Substitutions in a nanobody against a thioredoxin-like protein

The target is a thioredoxin-like fold domain-containing protein from Bacteroidota.

Target sequence: MEILALSSGCSVCRATAMLIEKVAAQLDPSIKVRMVEDIQEILQYGPRSLPAVVIDGKLCQLPKANVENVRAMIEAHRAQ

Starting nanobody, numbered sequentially along the chain: QVQLVESGGGLVQAGGSLRLSCAASGFTFAFSILAWYRQAPGKEREWVAAIGHSGKDPKYADSVKGRFTISRDNAKNTVYLQMNSLKPEDTAVYYCYVIRYEAYWGQGTQVTVSA

Predicted starting complex, target first:
Amino acid sequence: MEILALSSGCSVCRATAMLIEKVAAQLDPSIKVRMVEDIQEILQYGPRSLPAVVIDGKLCQLPKANVENVRAMIEAHRAQ
Amino acid sequence: QVQLVESGGGLVQAGGSLRLSCAASGFTFAFSILAWYRQAPGKEREWVAAIGHSGKDPKYADSVKGRFTISRDNAKNTVYLQMNSLKPEDTAVYYCYVIRYEAYWGQGTQVTVSA
């Protein structure tokens, strides 16, 4: 599993990426998390807001960046 | 109320130049990704250029590299597209695009390049 945190480079985006990395490490250390700041790469996913999250190439919903929502997002993707 | 207003389009002969502007009201461009897209009649809208919040490392579609330059002026809440060495295939409606917490599109400005 690879999780991309799409970031404009702002503090909110970076804090979201750090939270995702922390929660992913607690759930499964094999989960790869990468912050993406390359604007061409970000735009190819077509996000409707930033920060945004892509898991295994698919844009995912993350309503509020907190531990419970990040955990739920990862677990929902795994159940697919 | 957020508004994006493009200007600077028009009719130009091949080899000519135009400068597009997109001014924002109702929010600031700070920490946003700014882009230009275009749509020719009967074709899908395509990405043309983008620039990040820092103004470093602008990106261009291969078809416009070396001819177009994107820039931003955050104090004026304005993004620009300098288009040089224009070709008939550059004819399209050009759209300003902003994304941060939400994505916004401008209304578009027509660029027509005659042979």

The structures and binding effects described here may be plausible, but all are computed and none is measured.

What does A103H do in the nanobody's CDR3 loop? The modelled interaction gets stronger, and this candidate becomes the current lead. Like the alanine, His103 forms a backbone-to-backbone hydrogen bond with target Arg48 and rests against that residue. The larger ring may cover the arginine better, though the only new contact is elsewhere, between binder Lys59 and target Gln40.

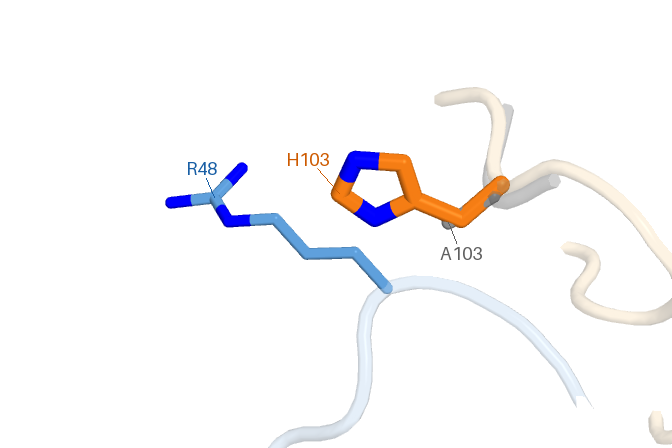
A103H beside target Arg48, with the old side chain in gray, the new one in orange and target residues in blue. Each close-up shows one of several predicted models, with close polar atoms joined by dashes; the discussion ignores those that don't recur across predictions.

How do H53K and D57Q in CDR2 fare with R100G in CDR3? They are predicted to bind worse, so the lead stands. Lys53 lies against target Ser8 and Gly9 but lacks the histidine's hydrogen bond to the Ser8 backbone. Gly100 keeps the backbone bond to target Leu50, while position 57 loses its faint touch on target Ile39. Binder Ala50 and Lys59 also come away from Ile39, and Lys59 from Gln40, so a looser hold on that helix may be the cost.

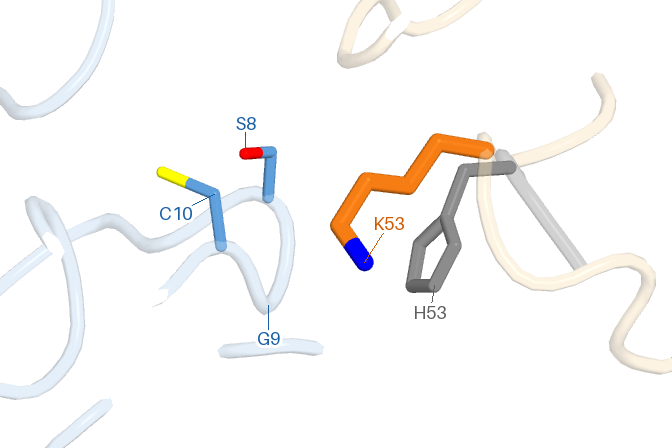
H53K near target Ser8, Gly9 and Cys10.

What if R100G comes with G52S and I99L instead? The result is a predicted gain, and all three are carried forward. Ser52 settles against target Ile39, which the glycine only grazed. Leu99 covers the same target loop as the isoleucine did, Pro47 through Leu50, and Gly100 retains the bond to Leu50, which needs no side chain. Better hydrophobic fit could explain the gain, but no single substitution can be credited.

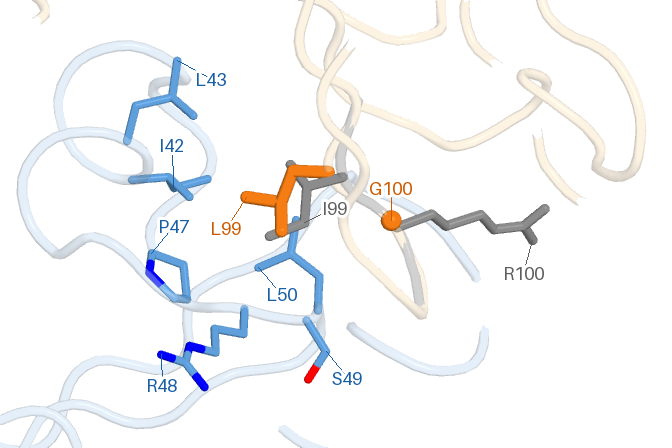
I99L and R100G by target Ile42, Leu43 and the Pro47 to Leu50 loop.

How does the new lead respond to H53K, D57Q and E102A? This candidate is less likely to bind, by the model, and is dropped. Gln57 removes a negative charge near target Asp38, which ought to help, and position 102 stays at the fringe by target Arg48. However, Lys53 only brushes the target and makes no bond to Ser8. Binder Phe31 also loses its backbone bond to Ser8 and its contact with Cys10, and binder Ile33 leaves target Leu43.

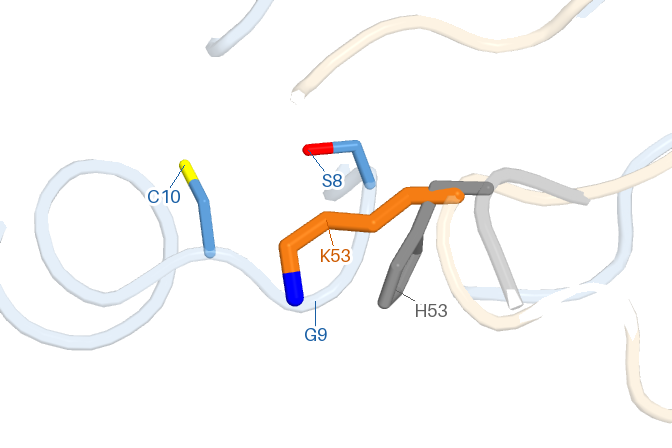
H53K and the target loop of Ser8, Gly9 and Cys10.

And H53K and E102A together with L34A in CDR1? This set is computed to be favorable and becomes the current lead. The same contacts disappear as in the previous candidate, and neither leucine nor alanine at 34 has a steady hold on the target, so the contacts do not explain the reversal. The two candidates differ only at 34 and 57, and an indirect effect on the shape of CDR1 is one possibility.

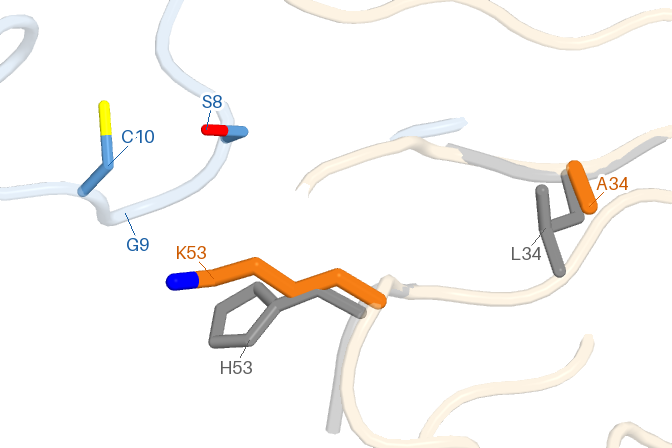
H53K and L34A, shown with target Ser8, Gly9 and Cys10.

What comes of combining A30S, S32V, D57Q and Y101S? The nanobody is predicted to bind better, and all four join the lead. Positions 30 and 32 make no steady target contact, and 57 still skims Ile39. Ser101 gives up the tyrosine's light touch on target Cys10 and Val12 but stays near Ser49 and Leu50. Meanwhile binder Lys53 gains a hydrogen bond to the Ser8 backbone, perhaps because the loops now sit differently.

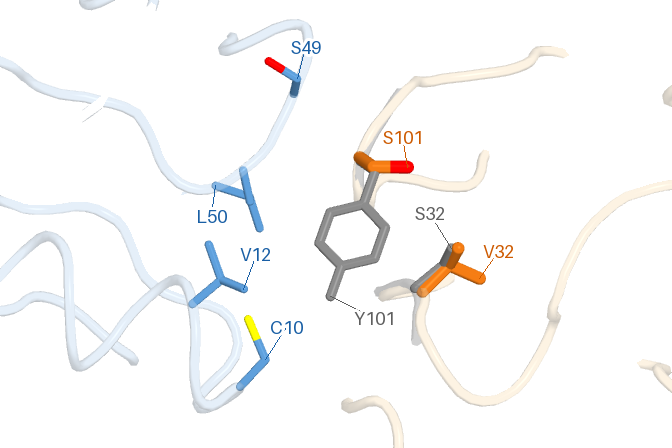
Y101S and S32V with target Cys10, Val12, Ser49 and Leu50.

Where do T28I, K53S, K56D and A102G take the design? They bring a large predicted loss, and the lead is unchanged. The short Ser53 loses both the bond to target Ser8 and the contact with it. Positions 28 and 56 remain off the target, and 102 remains marginal. Binder Lys59 also parts from target Gln40, and binder Tyr97 from Leu43, suggesting a disturbance across the interface.

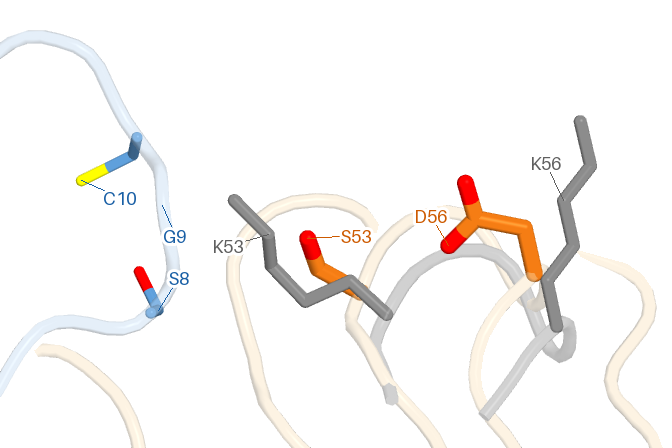
K53S and K56D, drawn with target Ser8, Gly9 and Cys10.

Do T28D, K56S and P58I make a difference? Predicted binding is about the same, so they are not kept. None of these positions holds the target before or after. Binder Gln57 gains hydrogen bonds to the backbone of target Glu37 and Ile39, and Ser52 presses on Ile39, but Lys53 loses its bond to Ser8. These shifts may cancel out.

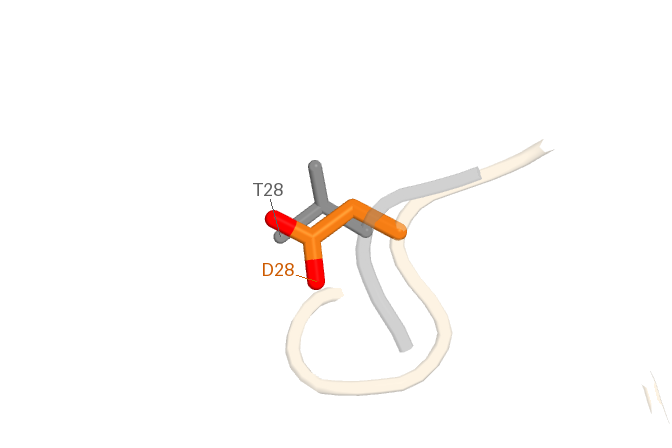
T28D, with no target residue near enough to draw.

What about K56S alone? The modelled interaction is essentially unchanged, and the lead stays. Neither side chain has a steady target contact, so this CDR2 charge appears dispensable.

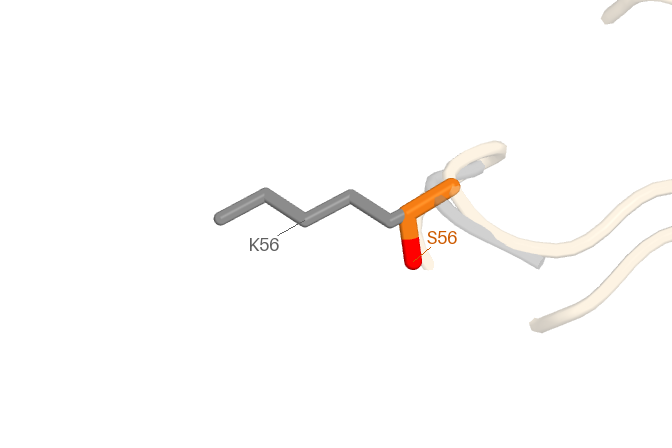
K56S, with no target residue in drawing range.

How does a candidate with A35N, I51L and A102K do? It is far less likely to bind, by the model, and is set aside. All three positions only graze the target, before and after: 35 at Leu43, 51 at Ile39, and 102 at Arg48 and Ser49. Yet binder Lys53 loses its Ser8 bond, and Lys59 no longer lies against Ile39 and Gln40. A polar group near the leucine, or a positive charge near the arginine, could be responsible.

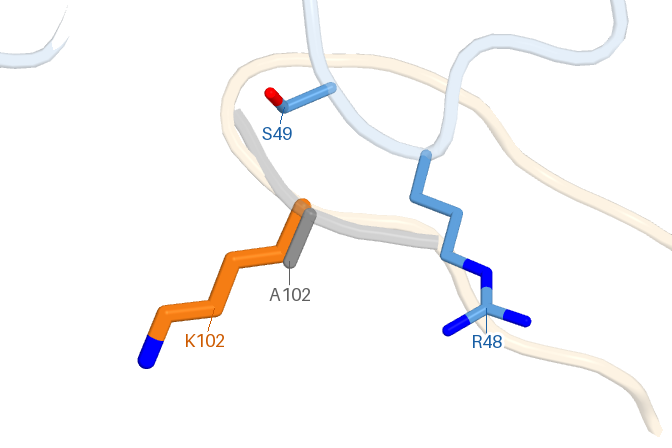
A102K next to target Arg48 and Ser49.

What happens with I51V, K53Y and L99N? Predicted binding is much worse, and the model finds no reliable placement for the nanobody, so the lead remains. In the lead, Lys53 bonds to target Ser8 and Leu99 covers Pro47 through Leu50. A polar asparagine would seem ill suited to that largely hydrophobic patch, though the other two substitutions may contribute.

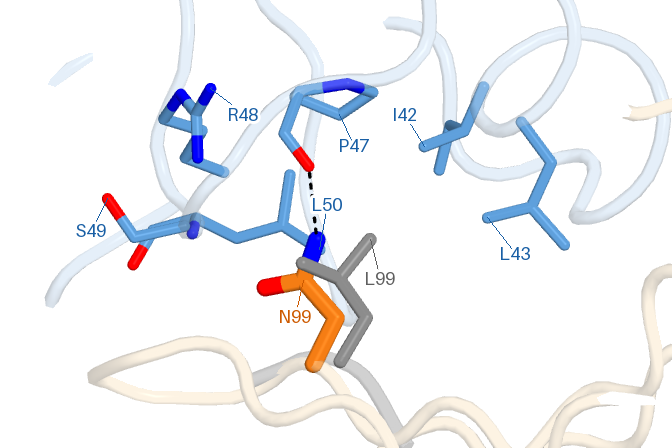
L99N with target Ile42, Leu43 and Pro47 through Leu50.

What is the effect of Y97V, L99Q and H103E, all in CDR3? They are computed to be strongly unfavorable, leave the binding arrangement uncertain, and are discarded. Together they replace the side chains lying on target Leu43, the Pro47 to Leu50 loop and Arg48. Glutamate might attract the arginine, but a smaller residue at 97 and a polar one at 99 probably sacrifice too much hydrophobic contact.

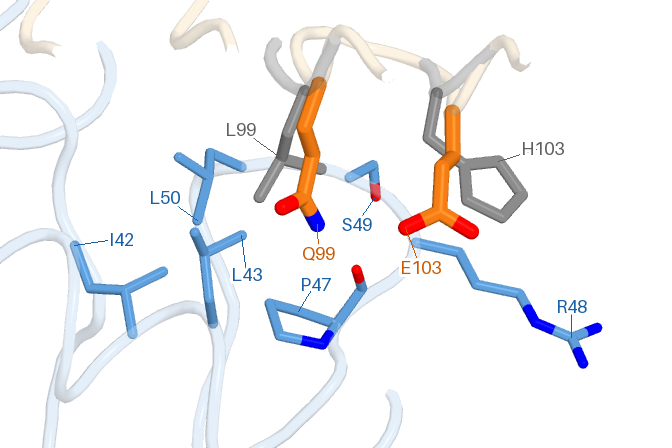
L99Q and H103E laid onto the lead's pose, near target Leu43 and Pro47 through Leu50.

How do T28D, K53S, Q57D and H103L compare with the lead? The modelled interaction gets much weaker, and none is retained. Ser53 does bond to target Ser8 this time, and Leu103 keeps the histidine's contacts with Arg48. Binder Phe31 even regains Ser8 and Cys10, and Ile33 regains Ile42, while Lys59 loses Ile39. These contacts do not account for so large a drop, although Asp57 returns a negative charge to the vicinity of target Asp38.

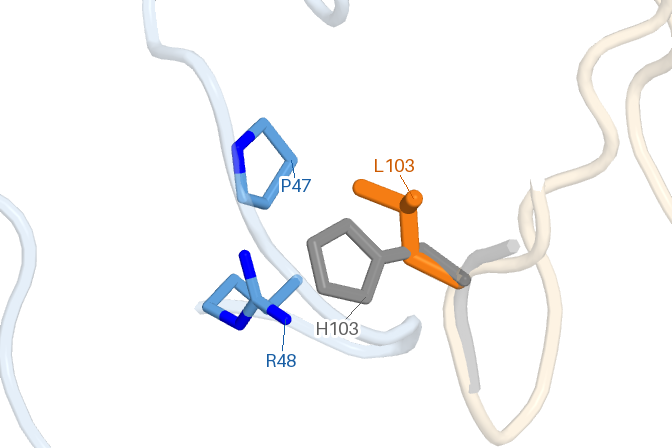
H103L beside target Pro47 and Arg48.

What does G100I do by itself? It causes a large predicted loss, with no dependable model of the complex, so Gly100 stays. This position bonds to target Leu50 through its backbone. Arginine made that bond too, so size alone is an unlikely cause. Isoleucine branches right beside the backbone and may prevent the loop from taking the required shape.

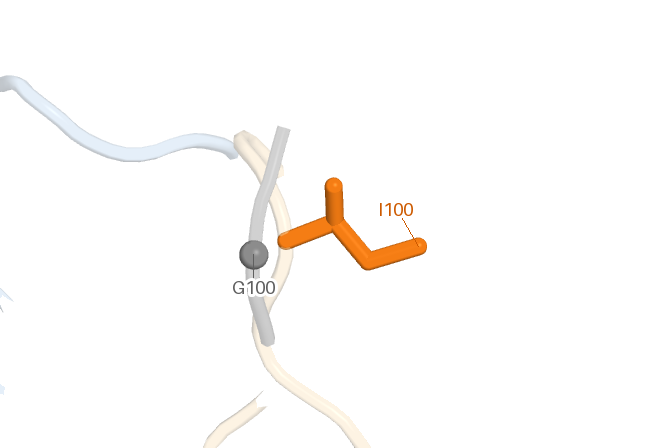
G100I laid onto the lead's pose, with no target residue close enough to draw.

What follows from A50W, I51L and L99Y? The candidate is predicted to bind far worse, has no convincing docked position, and is not kept. In the lead, binder Ala50 sits against target Ile39 and Leu99 against the Pro47 to Leu50 loop. Large aromatic rings may overcrowd those sites, though their effects cannot be separated.

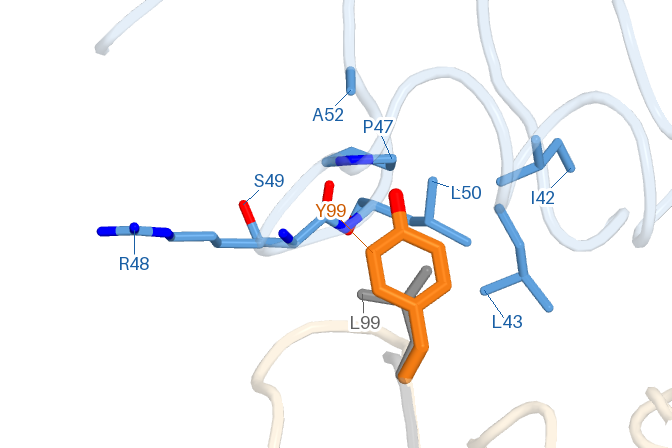
L99Y laid onto the lead's pose, by target Ile42, Leu43 and Pro47 through Leu50.

Does F31A in CDR1 matter? The computed outcome is about level, and the lead keeps its phenylalanine. Phe31 touched target Ser8 and Cys10 in the starting design but has no steady contact in the current lead, so there is probably little to lose.

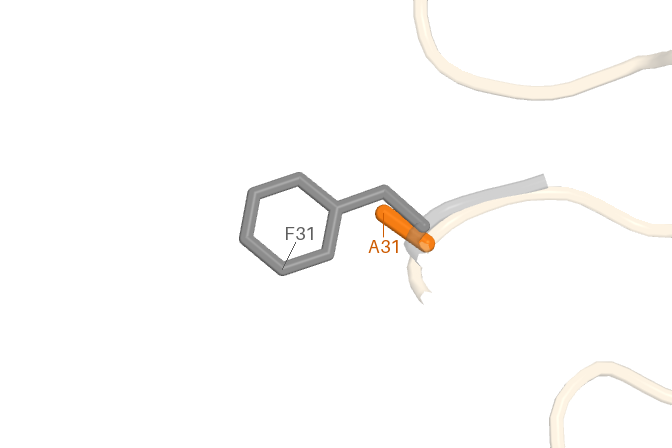
F31A, with no target residue nearby to draw.

And K59N in CDR2? The modelled interaction gets weaker, so the lysine stays. Lys59 forms a salt bridge with target Asp38 and lies along Ile39 and Gln40. The shorter, neutral asparagine merely brushes Asp38 and Ile39, and binder Ala50 loses Ile39 too. Both charge and reach seem useful here.

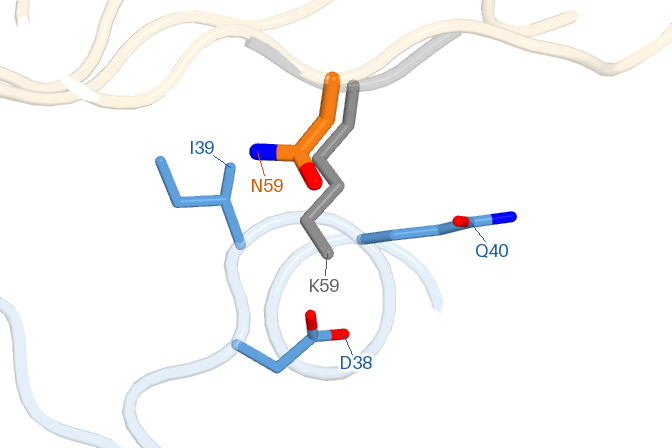
K59N with target Asp38, Ile39 and Gln40.

What do three valines, I33V, S52V and A102V, bring? They give a large predicted loss and are not adopted. Val33 only skims target Ile39, where the isoleucine sat firmly, while Val52 moves into closer contact with it and 102 stays peripheral. Binder Val32 now touches target Ser8, but Lys53 loses that residue entirely and Lys59 loses Gln40. Redistributing bulk around Ile39 may shift the whole nanobody.

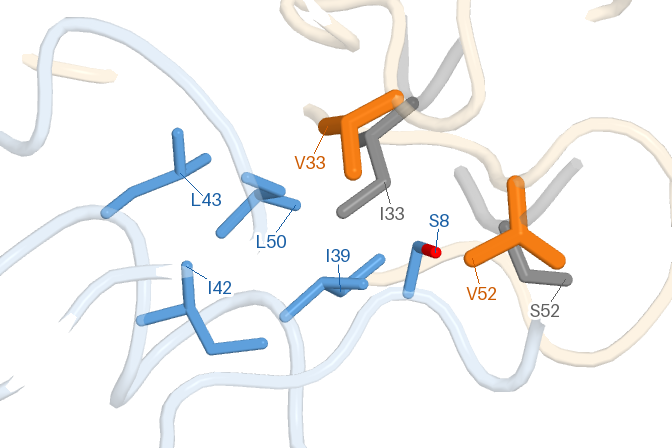
I33V and S52V with target Ser8, Ile39, Ile42, Leu43 and Leu50.

The best design overall is therefore the lead carrying A30S, S32V, L34A, G52S, H53K, D57Q, I99L, R100G, Y101S, E102A and A103H. It is predicted to bind far better than the start, with a confidently modelled interface.

Final sequence: QVQLVESGGGLVQAGGSLRLSCAASGFTFSFVIAAWYRQAPGKEREWVAAISKSGKQPKYADSVKGRFTISRDNAKNTVYLQMNSLKPEDTAVYYCYVLGSAHYWGQGTQVTVSA

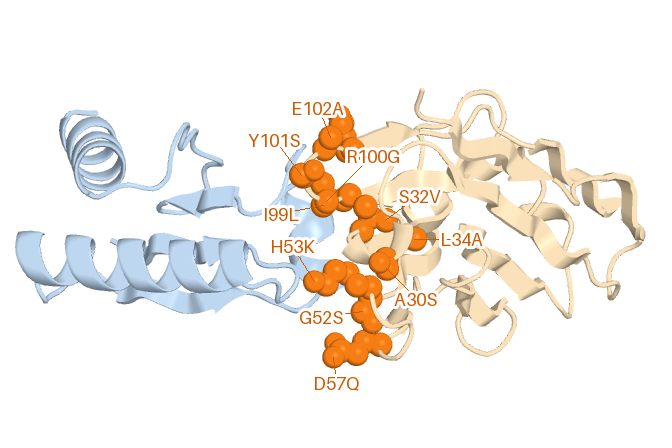
The final complex, with the target in pale blue, the binder in pale orange and side chains that differ from the start as orange spheres.

The predictions favor a binder that holds both the target's Ile39 to Leu43 helix and its Pro47 to Leu50 loop. On the helix, binder Ile33 and the small Ala50 meet Ile39, framework Trp47 meets Gln40, and Tyr97 covers Leu43. Position 59 does best with a long, positive side chain that reaches target Asp38. On the loop, the models favor a medium-sized aliphatic residue at 99, glycine at 100 for the backbone bond to Leu50, and histidine at 103 against Arg48. Lys53 adds a bond to target Ser8, though its value depends on the surrounding substitutions.

The predictions argue most directly against isoleucine at 100 and asparagine at 59. Polar or aromatic residues at 99, bulk at 50, smaller side chains at 33 or 97, and serine at 53 also look risky, but were seen only in combination with other changes. Positions 31 and 56 appear to leave room for variation.